# Nanobody substitutions against a peptidoglycan recognition family protein

The target is a peptidoglycan recognition family protein from Bacilli, possibly a single domain of it.

Target sequence: MFEQRGYSTSSGNPRGVVIHDTGNENSTISSEVSYMKQNYSSTRVFVHTFIDNQQIINIADTKYMAEGAGPYANPYFVQFEMPHEYTAASFANQLGNAAYYTAYILKQNNLPVTKGTKDGGGTVWTHAMISNYLGGTDHEDPISYWSTAARKLFGTTYNINNFVELVQAYYNQM

Starting nanobody, numbered sequentially along the chain: QVQLVESGGGLVQAGGSLRLSCAASGSISRFLVTGWYRQAPGKQRELVAAIFRVSSPGYADSVKGRFTLSRDNAKNTVYLQMNSLKPEDTAVYYCNVITGNEYWGQGTQVTVSS

The predicted pose of the binder on its target:
Amino acid sequence: MFEQRGYSTSSGNPRGVVIHDTGNENSTISSEVSYMKQNYSSTRVFVHTFIDNQQIINIADTKYMAEGAGPYANPYFVQFEMPHEYTAASFANQLGNAAYYTAYILKQNNLPVTKGTKDGGGTVWTHAMISNYLGGTDHEDPISYWSTAARKLFGTTYNINNFVELVQAYYNQM
Amino acid sequence: QVQLVESGGGLVQAGGSLRLSCAASGSISRFLVTGWYRQAPGKQRELVAAIFRVSSPGYADSVKGRFTLSRDNAKNTVYLQMNSLKPEDTAVYYCNVITGNEYWGQGTQVTVSS
């Protein structure tokens, strides 16, 4: 069981979302979920949710903080992992599911859709942005996953600006 | 179920232009990806151009600068403007949509003569 600790926000609710990719090639969402559950006792690392092209799997209650992005993010954000996709359809559907989930979390917590900023504001963050803007962690996900998949599968780029626009599109329809 | 109907194919001389259209039965503003693929005789189907719902279009290297993908959300239609056509662009062109499932049109023939 994952340890349950409250958020450090004044409301007791999360103030946004942090996006990760798993970094593993050819792994499945089920194997990633199993790995995190089985290894928590030694790693003490977990996220709330895993999202692939077909499923949104919540493994920890979003009422409590996760432990996936270091001390300056963990007490404030809902966190999810994106296992890698390798086809045009699966990558596109995963991005759709991830953006929908992000919009859902933000709407449920009465938060707007805004990109994370260097001063620490904003509601939608990648792990890379936590590392670069807040510190306490040193991961750059999902930058290379998104850029590599978008280039290989669609001949284009994909970054946090694209993702935030997709989140906003779903949010406006909720 | 999304239905896609391509039109605008035909015979054109090298250096000419064609505009392909793809009419969709659903609201294209809500599709995750819309695009065009092509298949020449004896070859694998290959990406030509694609656009994410909220991003700029991407293009295969062989068509960059010559082809332009655009969409008209009000008409639920996606376009491929093909300029400076070459004989190697000869293929059947297929409209493609990703929105939970993947959907394909029946294809439209483009033939570029030398």
């Amino acid at each position: 069981m994952f340890e349950q600790r409250g958020y450090s926000t004044s409301s007791g609710n999360p103030r946004g979302v942090v996006i990760h990719d798993t970094g593993n090639e050819n792994s499945t969402i089920s194997s990633e979920v199993s790995y995190m559950k089985q290894n928590y006792s030694s790693t003490r690392v977990f996220v709330h949710t895993f999202i692939d092209n077909q499923q949104i799997i919540n493994i920890a209650d979003t009422k409590y903080m996760a432990e996936g992005a270091g001390p300056y993010a963990n007490p404030y954000f809902v966190q999810f992992e994106m296992p890698h996709e390798y086809t045009a359809a699966s990558f596109a559907n995963q991005l759709g599911n991830a953006a929908y989930y992000t919009a859902y979390i933000l709407k449920q917590n009465n938060l707007p859709v805004t990109k994370g900023t260097k001063d620490g504001g904003g509601t939608v963050w990648t792990h890379a942005m936590i590392s670069n803007y807040l510190g306490g962690t040193d991961h750059e996900d999902p930058i290379s996953y998104w850029s590599t998949a978008a280039r290989k599968l669609f001949g284009t780029t994909y970054n946090i600006n694209n993702f935030v626009e997709l989140v906003q599109a779903y949010y406006n329809q909720m | 179920q999304v239905q896609l109907v391509e039109s605008g194919g035909g015979l054109v001389q090298a250096g000419g232009s064609l505009r392909l259209s793809c009419a969709a039965s659903g609201s294209i503003s809500r599709f995750l990806v819309t695009g065009w693929y092509r298949q020449a005789p004896g070859k694998q189907r290959e990406l030509v151009a694609a656009i994410f719902r909220v991003s700029s279009p991407g293009y295969a290297d062989s068509v960059k600068g010559r082809f332009t993908l655009s969409r008209d959300n009000a008409k639920n239609t996606v376009y491929l403007q093909m300029n400076s056509l070459k004989p190697e662009d000869t293929a059947v062109y297929y409209c493609n949509v990703i929105t939970g499932n993947e959907y394909w049109g029946q294809g439209t023939q483009v033939t570029v003569s030398s």

All structures and binding effects here are computed predictions, not measurements.

## G58Y

Q: What does G58Y, in CDR2, do to the starting nanobody?

A: The design is predicted to bind much more weakly. Gly58 lies lightly against the target's Phe154, Gly155 and Thr156, and with tyrosine there, no reliable complex emerges. Glycine has no side chain, so this spot probably lacks room for a ring. The starting nanobody remains the parent sequence.

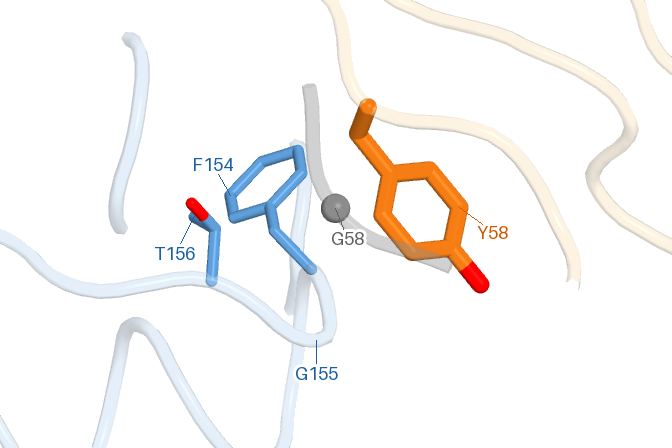
G58Y beside target Phe154, Gly155 and Thr156, with the old residue gray, the new one orange and the target's residues blue. Each close-up shows one of several predicted models, with close polar atoms joined by dashes; the description keeps to bonds found in a majority of the models.

## F52S and Y59F

Q: How does CDR2 respond to F52S with Y59F?

A: Predicted binding is far weaker, and neither substitution is kept. Phe52 packs against the target's Phe91, Leu95, Phe154, Thr156 and Tyr158, while Tyr59 only grazes Phe154 and Gly155. The design has no dependable placement. Losing a ring from such hydrophobic surroundings is the likelier cause, though the two changes are not separated.

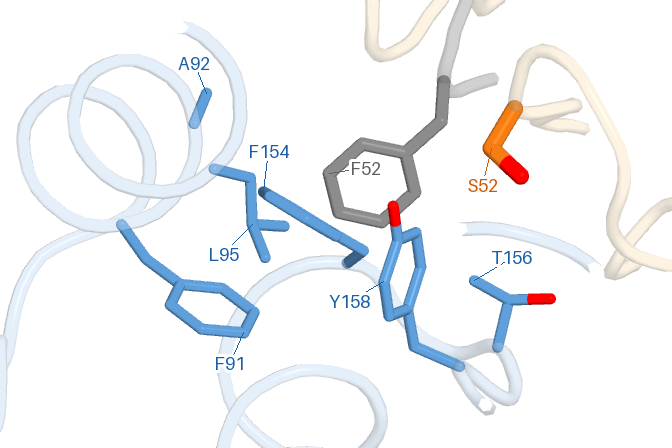
F52S among target Phe91, Leu95, Phe154 and Tyr158.

## R30P and S56T

Q: What follows from R30P in CDR1 and S56T in CDR2?

A: This design is predicted to bind more tightly and becomes the parent sequence. Arg30 only brushes the target's Gln173, whereas Pro30 rests its nonpolar ring on Ala169, Tyr170 and Gln173. Thr56 keeps the backbone hydrogen bond that Ser56 makes to target Thr156.

Nearby, the binder's Arg53 gains a salt bridge to Glu165, and its Val54 a backbone hydrogen bond to Asn162. Phe52 loses target Phe91, and Ile98 loses Ala88. Neither substitution can be credited alone.

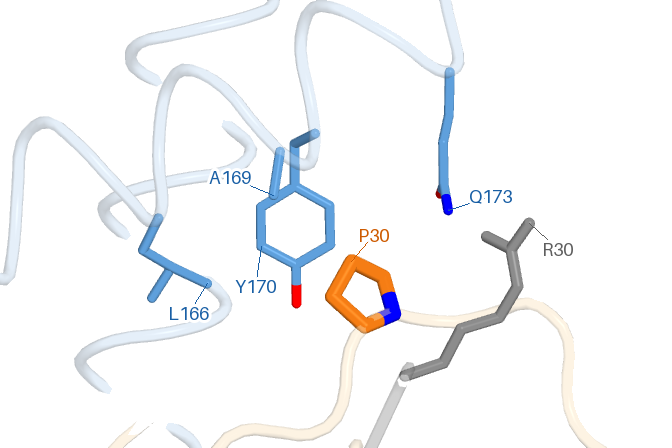
R30P near target Ala169, Tyr170 and Gln173.

## F52P and I98T

Q: How does F52P fare alongside I98T in CDR3?

A: The pair is expected to bind much more weakly and is dropped. In the parent sequence, Phe52 contacts the target's Ala150, Phe154, Thr156 and Tyr158, and Ile98 covers Ala89, Ala92 and Phe154. No credible complex is found afterward. Proline constrains the backbone and threonine brings a hydroxyl to a nonpolar patch, so either could be responsible.

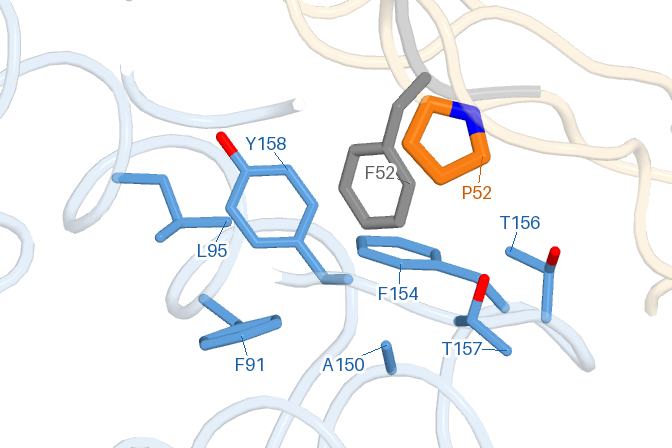
F52P with target Ala150, Phe154, Thr156 and Tyr158.

## F52L

Q: What happens with F52L alone?

A: The model predicts much weaker binding, so Phe52 stays. Leu52 packs on the target's Leu95, Phe154 and Tyr158 but lacks the ring's contacts with Ala150 and Thr156. The binder's Arg53 loses its salt bridge and Pro30 leaves Ala169, despite small gains at Val54 and Thr56. Hydrophobicity alone appears insufficient here, and the broad, flat shape of phenylalanine probably matters.

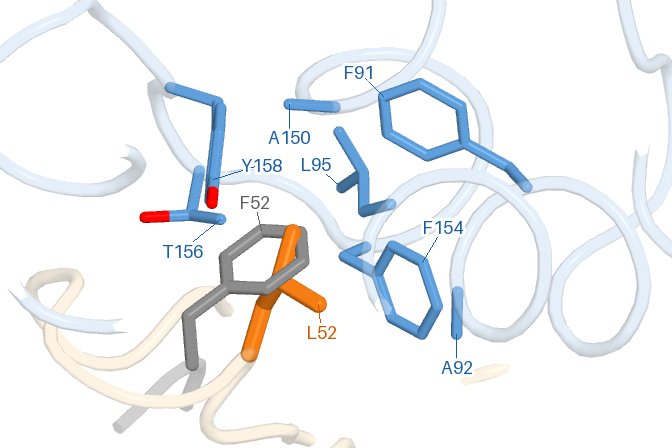
F52L among target Leu95, Ala150, Phe154, Thr156 and Tyr158.

## S55G and T99L

Q: What is the effect of S55G in CDR2 plus T99L in CDR3?

A: Together they are predicted to bind more tightly, and both join R30P and S56T in the parent sequence. Their own contacts do not explain it: position 55 only skims target Asn162, and position 99 target Asn93, before and after.

Elsewhere, Phe52 regains the target's Phe91, Ile98 regains Ala88 and Glu102 settles on Ala89, while Pro30 loses its packing. The loops may be seating differently, perhaps helped by glycine's flexibility, but neither substitution is tested alone.

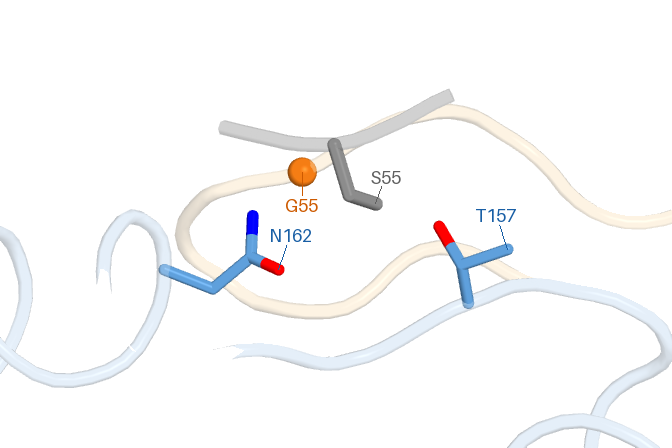
S55G near target Thr157 and Asn162.

## F52A and R53Y

Q: What comes of the neighboring substitutions F52A and R53Y?

A: Computed binding is far weaker, leaving the parent sequence unchanged. Phe52 now spans the target's Phe91, Leu95, Ala150, Phe154, Thr156 and Tyr158, while Arg53 has only glancing contact around Leu166 and Ala169. The design cannot be placed with confidence. Alanine would leave the ring's space largely empty, a plausible cause, although Tyr53 may contribute.

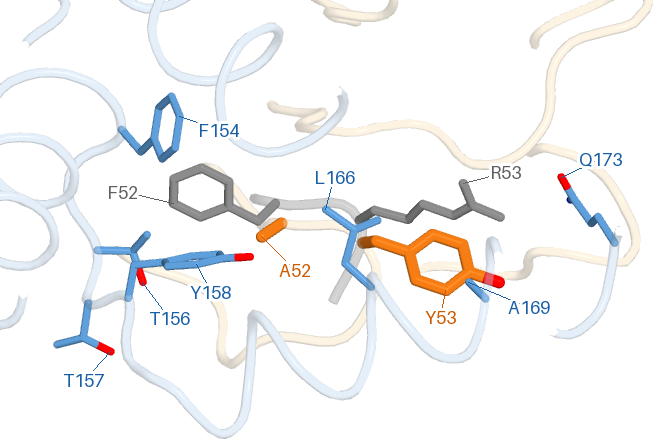
F52A and R53Y with target Phe154, Tyr158, Leu166 and Ala169.

## L32A

Q: How does L32A, in CDR1, affect the nanobody?

A: It is predicted to bind much more weakly, so Leu32 is retained. Leucine bridges two helical stretches of the target, touching Ala92 and Gly96 on one and Leu166 on the other. With alanine, no convincing complex forms in the model. Such small target residues probably leave a hollow that a methyl group cannot fill.

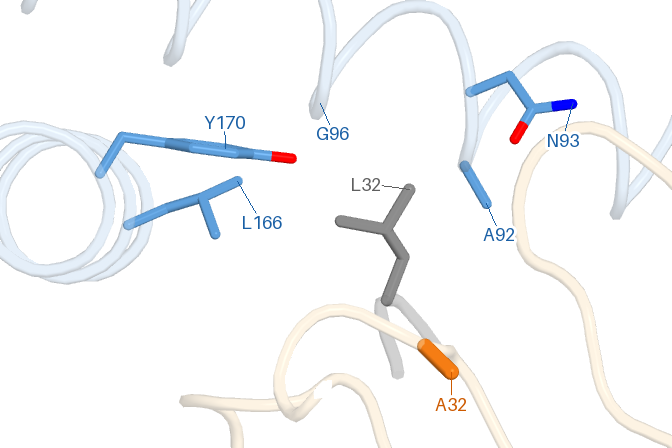
L32A beside target Ala92, Gly96 and Leu166.

## P30R and G58S

Q: What if P30R restores the original arginine while G58S changes CDR2?

A: Much weaker binding is predicted, and the design is set aside. Neither Pro30 nor Arg30 holds a steady target contact here. Ser58 packs on target Thr156 and hydrogen bonds to the backbone of Phe154, and the binder's Arg53 and Val54 reach Leu166.

However, Leu32 loses target Leu166, Ala50 loses Phe154 and Phe52 loses Phe91. Even a small side chain at 58 may displace this packing, though P30R could share the blame. A new hydrogen bond does not guarantee a better interface.

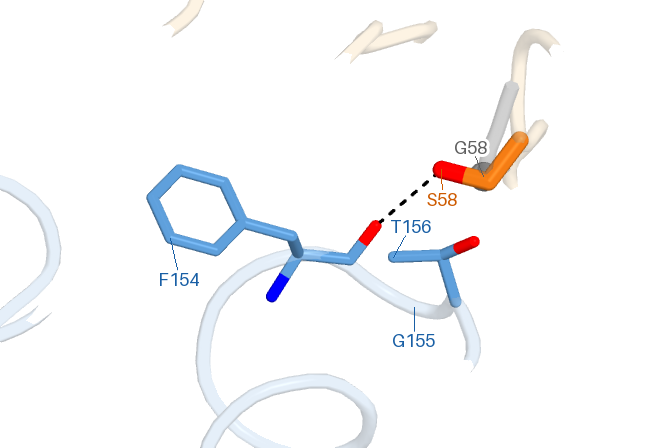
G58S against target Phe154, Gly155 and Thr156.

## E102W

Q: Where does E102W, in CDR3, leave the design?

A: It is expected to bind more weakly, and Glu102 stays. Tryptophan covers the target's Ala88 as well as the Ala89 that glutamate touches, and Pro30 recovers its packing. But Ile98 loses target Ala88, and Phe52 loses Phe91 and Leu95. The bulky ring seems to gain contact at the edge at the expense of the center.

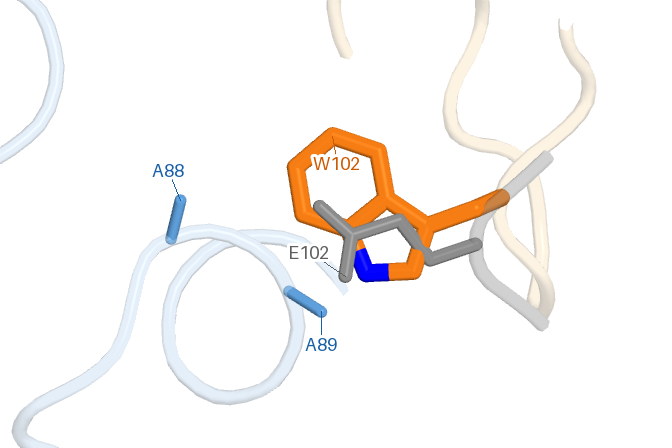
E102W next to target Ala88 and Ala89.

## F52G and Y59F

Q: How do F52G and Y59F perform together?

A: The prediction is for far weaker binding, and both are discarded. Glycine removes the entire side chain that Phe52 sets among the target's Phe91, Leu95, Phe154 and Tyr158, whereas Tyr59, in slight contact with Phe154 and Gly155, loses only a hydroxyl. No trustworthy placement results. The missing ring is the natural suspect, though Y59F is never tried alone.

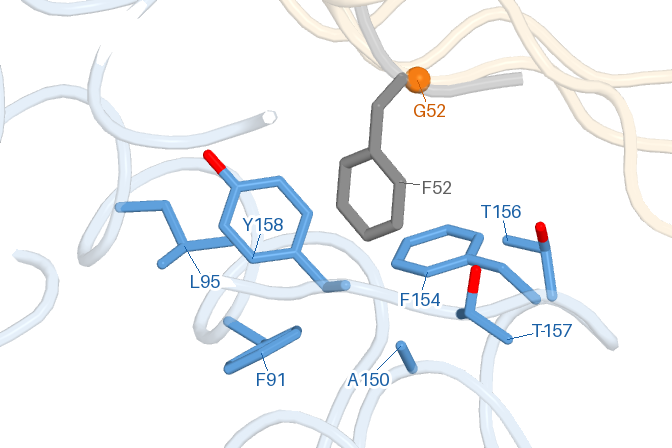
F52G, with the variant laid onto the earlier design's pose, near target Phe91, Leu95, Phe154 and Tyr158.

## L32W and F52Y

Q: What results from combining L32W and F52Y?

A: This design is predicted to bind much more weakly and is not carried forward. Leu32 fits against the target's Ala92, Gly96 and Leu166, and Phe52 in the hydrophobic patch around Phe154. With both enlarged, the model settles on no reliable complex. Tryptophan may overfill its site, or tyrosine's hydroxyl may find no room or polar partner.

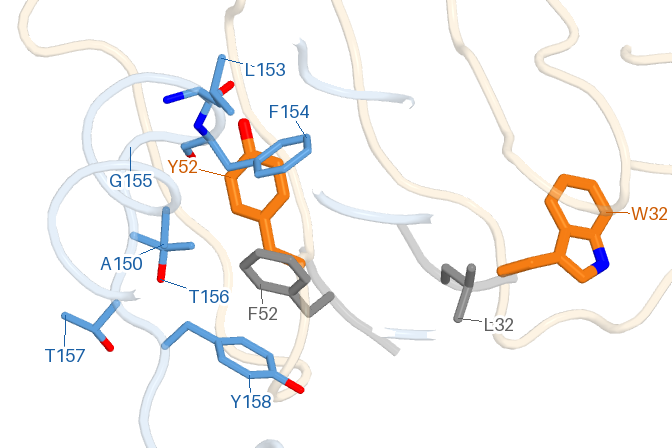
F52Y and L32W, with the variant laid onto the earlier design's pose, near target Ala150, Phe154 and Tyr158.

## A50I

Q: What does A50I do in CDR2?

A: Predicted binding is weaker, so Ala50 remains. Ile50 keeps alanine's contact with target Phe154 and adds Thr156, but its surroundings rearrange. Framework Leu47 moves from target Phe154 to Thr156, and framework Tyr37 hydrogen bonds to the Phe154 backbone. Leu32 trades the target's Gly96 and Leu166 for Asn93. The extra bulk apparently pushes the nanobody out of its earlier fit.

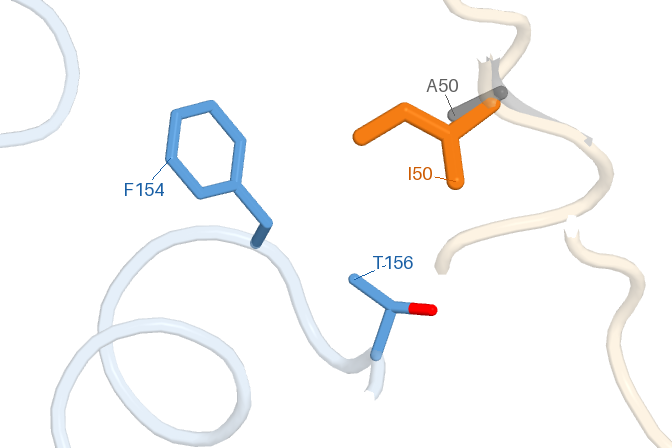
A50I, with the old binder laid onto the new pose, beside target Phe154 and Thr156.

## I98M

Q: How does I98M, in CDR3, compare with the parent sequence?

A: It is predicted to bind about as tightly, and Ile98 is kept. Methionine covers the same target residues: Ala88, Ala89, Ala92 and Phe154. Pro30 and Arg53 gain some packing, while Phe52 loses target Phe91 and Leu95. This patch seems to accept either hydrophobic side chain, as the two are similar in volume.

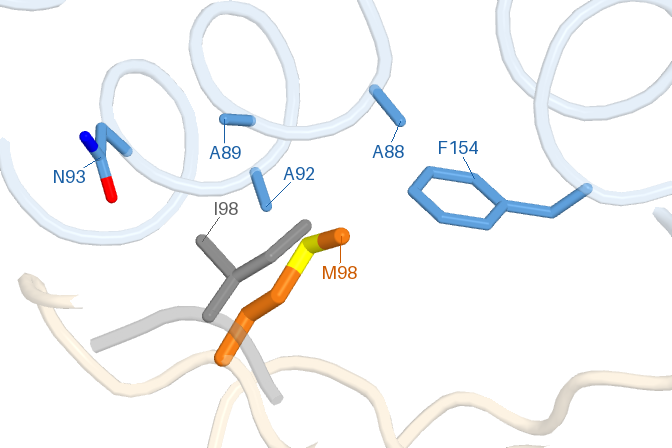
I98M against target Ala88, Ala89, Ala92 and Phe154.

## G58N and I98V

Q: What is the outcome of G58N with I98V?

A: The nanobody is expected to bind far more weakly, and neither substitution is adopted. Asparagine adds a side chain where Gly58 skirts target residues 154 to 156, and valine shortens Ile98's reach toward Ala88, Ala89, Ala92 and Phe154. No dependable complex is obtained. Crowding at 58 would fit the tyrosine and serine designs, but valine's share is unknown.

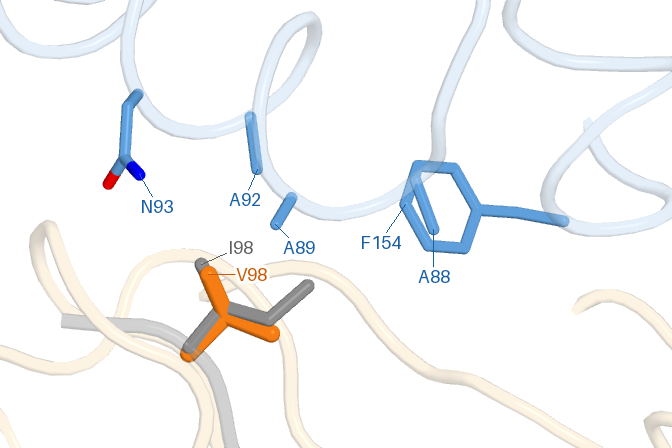
I98V, with the variant laid onto the earlier design's pose, near target Ala88, Ala89, Ala92 and Phe154.

## F52Y and V54N

Q: What happens when F52Y is paired with V54N in CDR2?

A: Binding is computed to be much weaker, and the parent sequence stands. The nanobody sits differently on the target. Of all Phe52's packing, Tyr52 retains only a faint touch on target Phe154. Asn54 has no stable contact, whereas Val54 rests on target Glu165. Both substitutions add polar groups to nonpolar positions, and either may upset the fit.

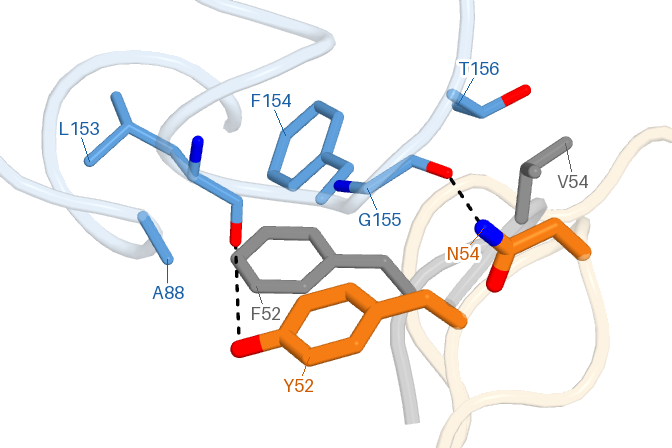
F52Y and V54N, with the old binder laid onto the new pose, near target Leu153, Phe154 and Thr156.

## V54F

Q: What does V54F do on its own?

A: The design is predicted to bind more tightly and becomes the parent sequence. Val54 packs only on the target's Glu165. Phe54 lies across Glu165, Leu166 and Ala169, and its backbone hydrogen bonds to Asn162. This helix face appears to have room for a ring, which covers more nonpolar surface while Phe52 and Leu32 keep their contacts.

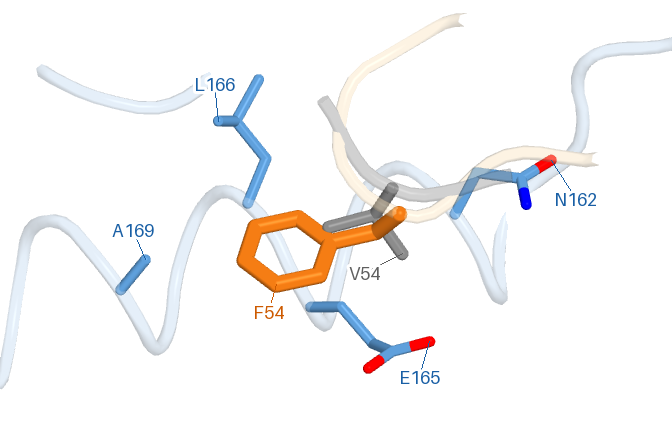
V54F along target Asn162, Glu165, Leu166 and Ala169.

## R30P, V54F, S55G, S56T and T99L together

The best design overall carries these substitutions. It has a confidently modelled interface and is predicted to bind much more tightly than the starting nanobody.

Final sequence: QVQLVESGGGLVQAGGSLRLSCAASGSISPFLVTGWYRQAPGKQRELVAAIFRFGTPGYADSVKGRFTLSRDNAKNTVYLQMNSLKPEDTAVYYCNVILGNEYWGQGTQVTVSS

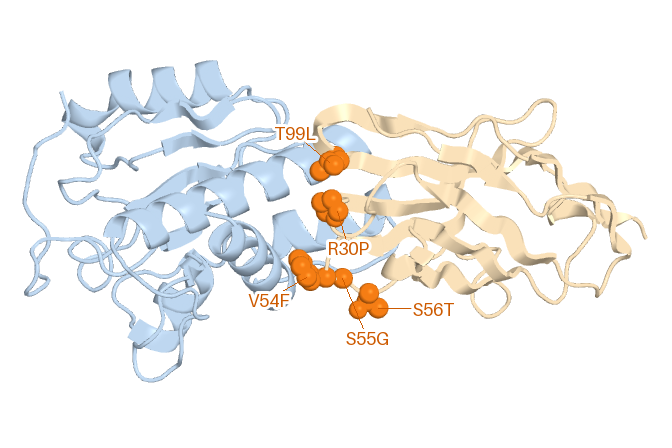
The whole final complex, with the target pale blue, the binder pale orange and the side chains that differ from the start as orange spheres.

## What this target wants from a binder

The predictions favor closely fitted hydrophobic packing around the target's Phe154, which the binder's Val33, Leu47, Ala50, Phe52 and Ile98 all touch. Position 52 is best left as phenylalanine, reaching into the patch lined by target Phe91, Leu95 and Tyr158. Every design that replaces it, even with leucine alone, is predicted to bind far more weakly.

On the target's helices, the favored choices are leucine at binder position 32 against Ala92, Gly96 and Leu166, isoleucine or methionine at 98 over Ala88, Ala89 and Ala92, and phenylalanine at 54 along Glu165, Leu166 and Ala169. Backbone hydrogen bonds from binder positions 54, 56 and 100 to target Asn162, Thr156 and Asn93 complete the interface. Pro30 with Thr56, and Gly55 with Leu99, are supported only as pairs.

The predictions argue against shrinking Leu32, giving Gly58 a side chain, or adding bulk such as isoleucine at 50 or tryptophan at 102. New contacts appear most useful when they leave the central packing intact.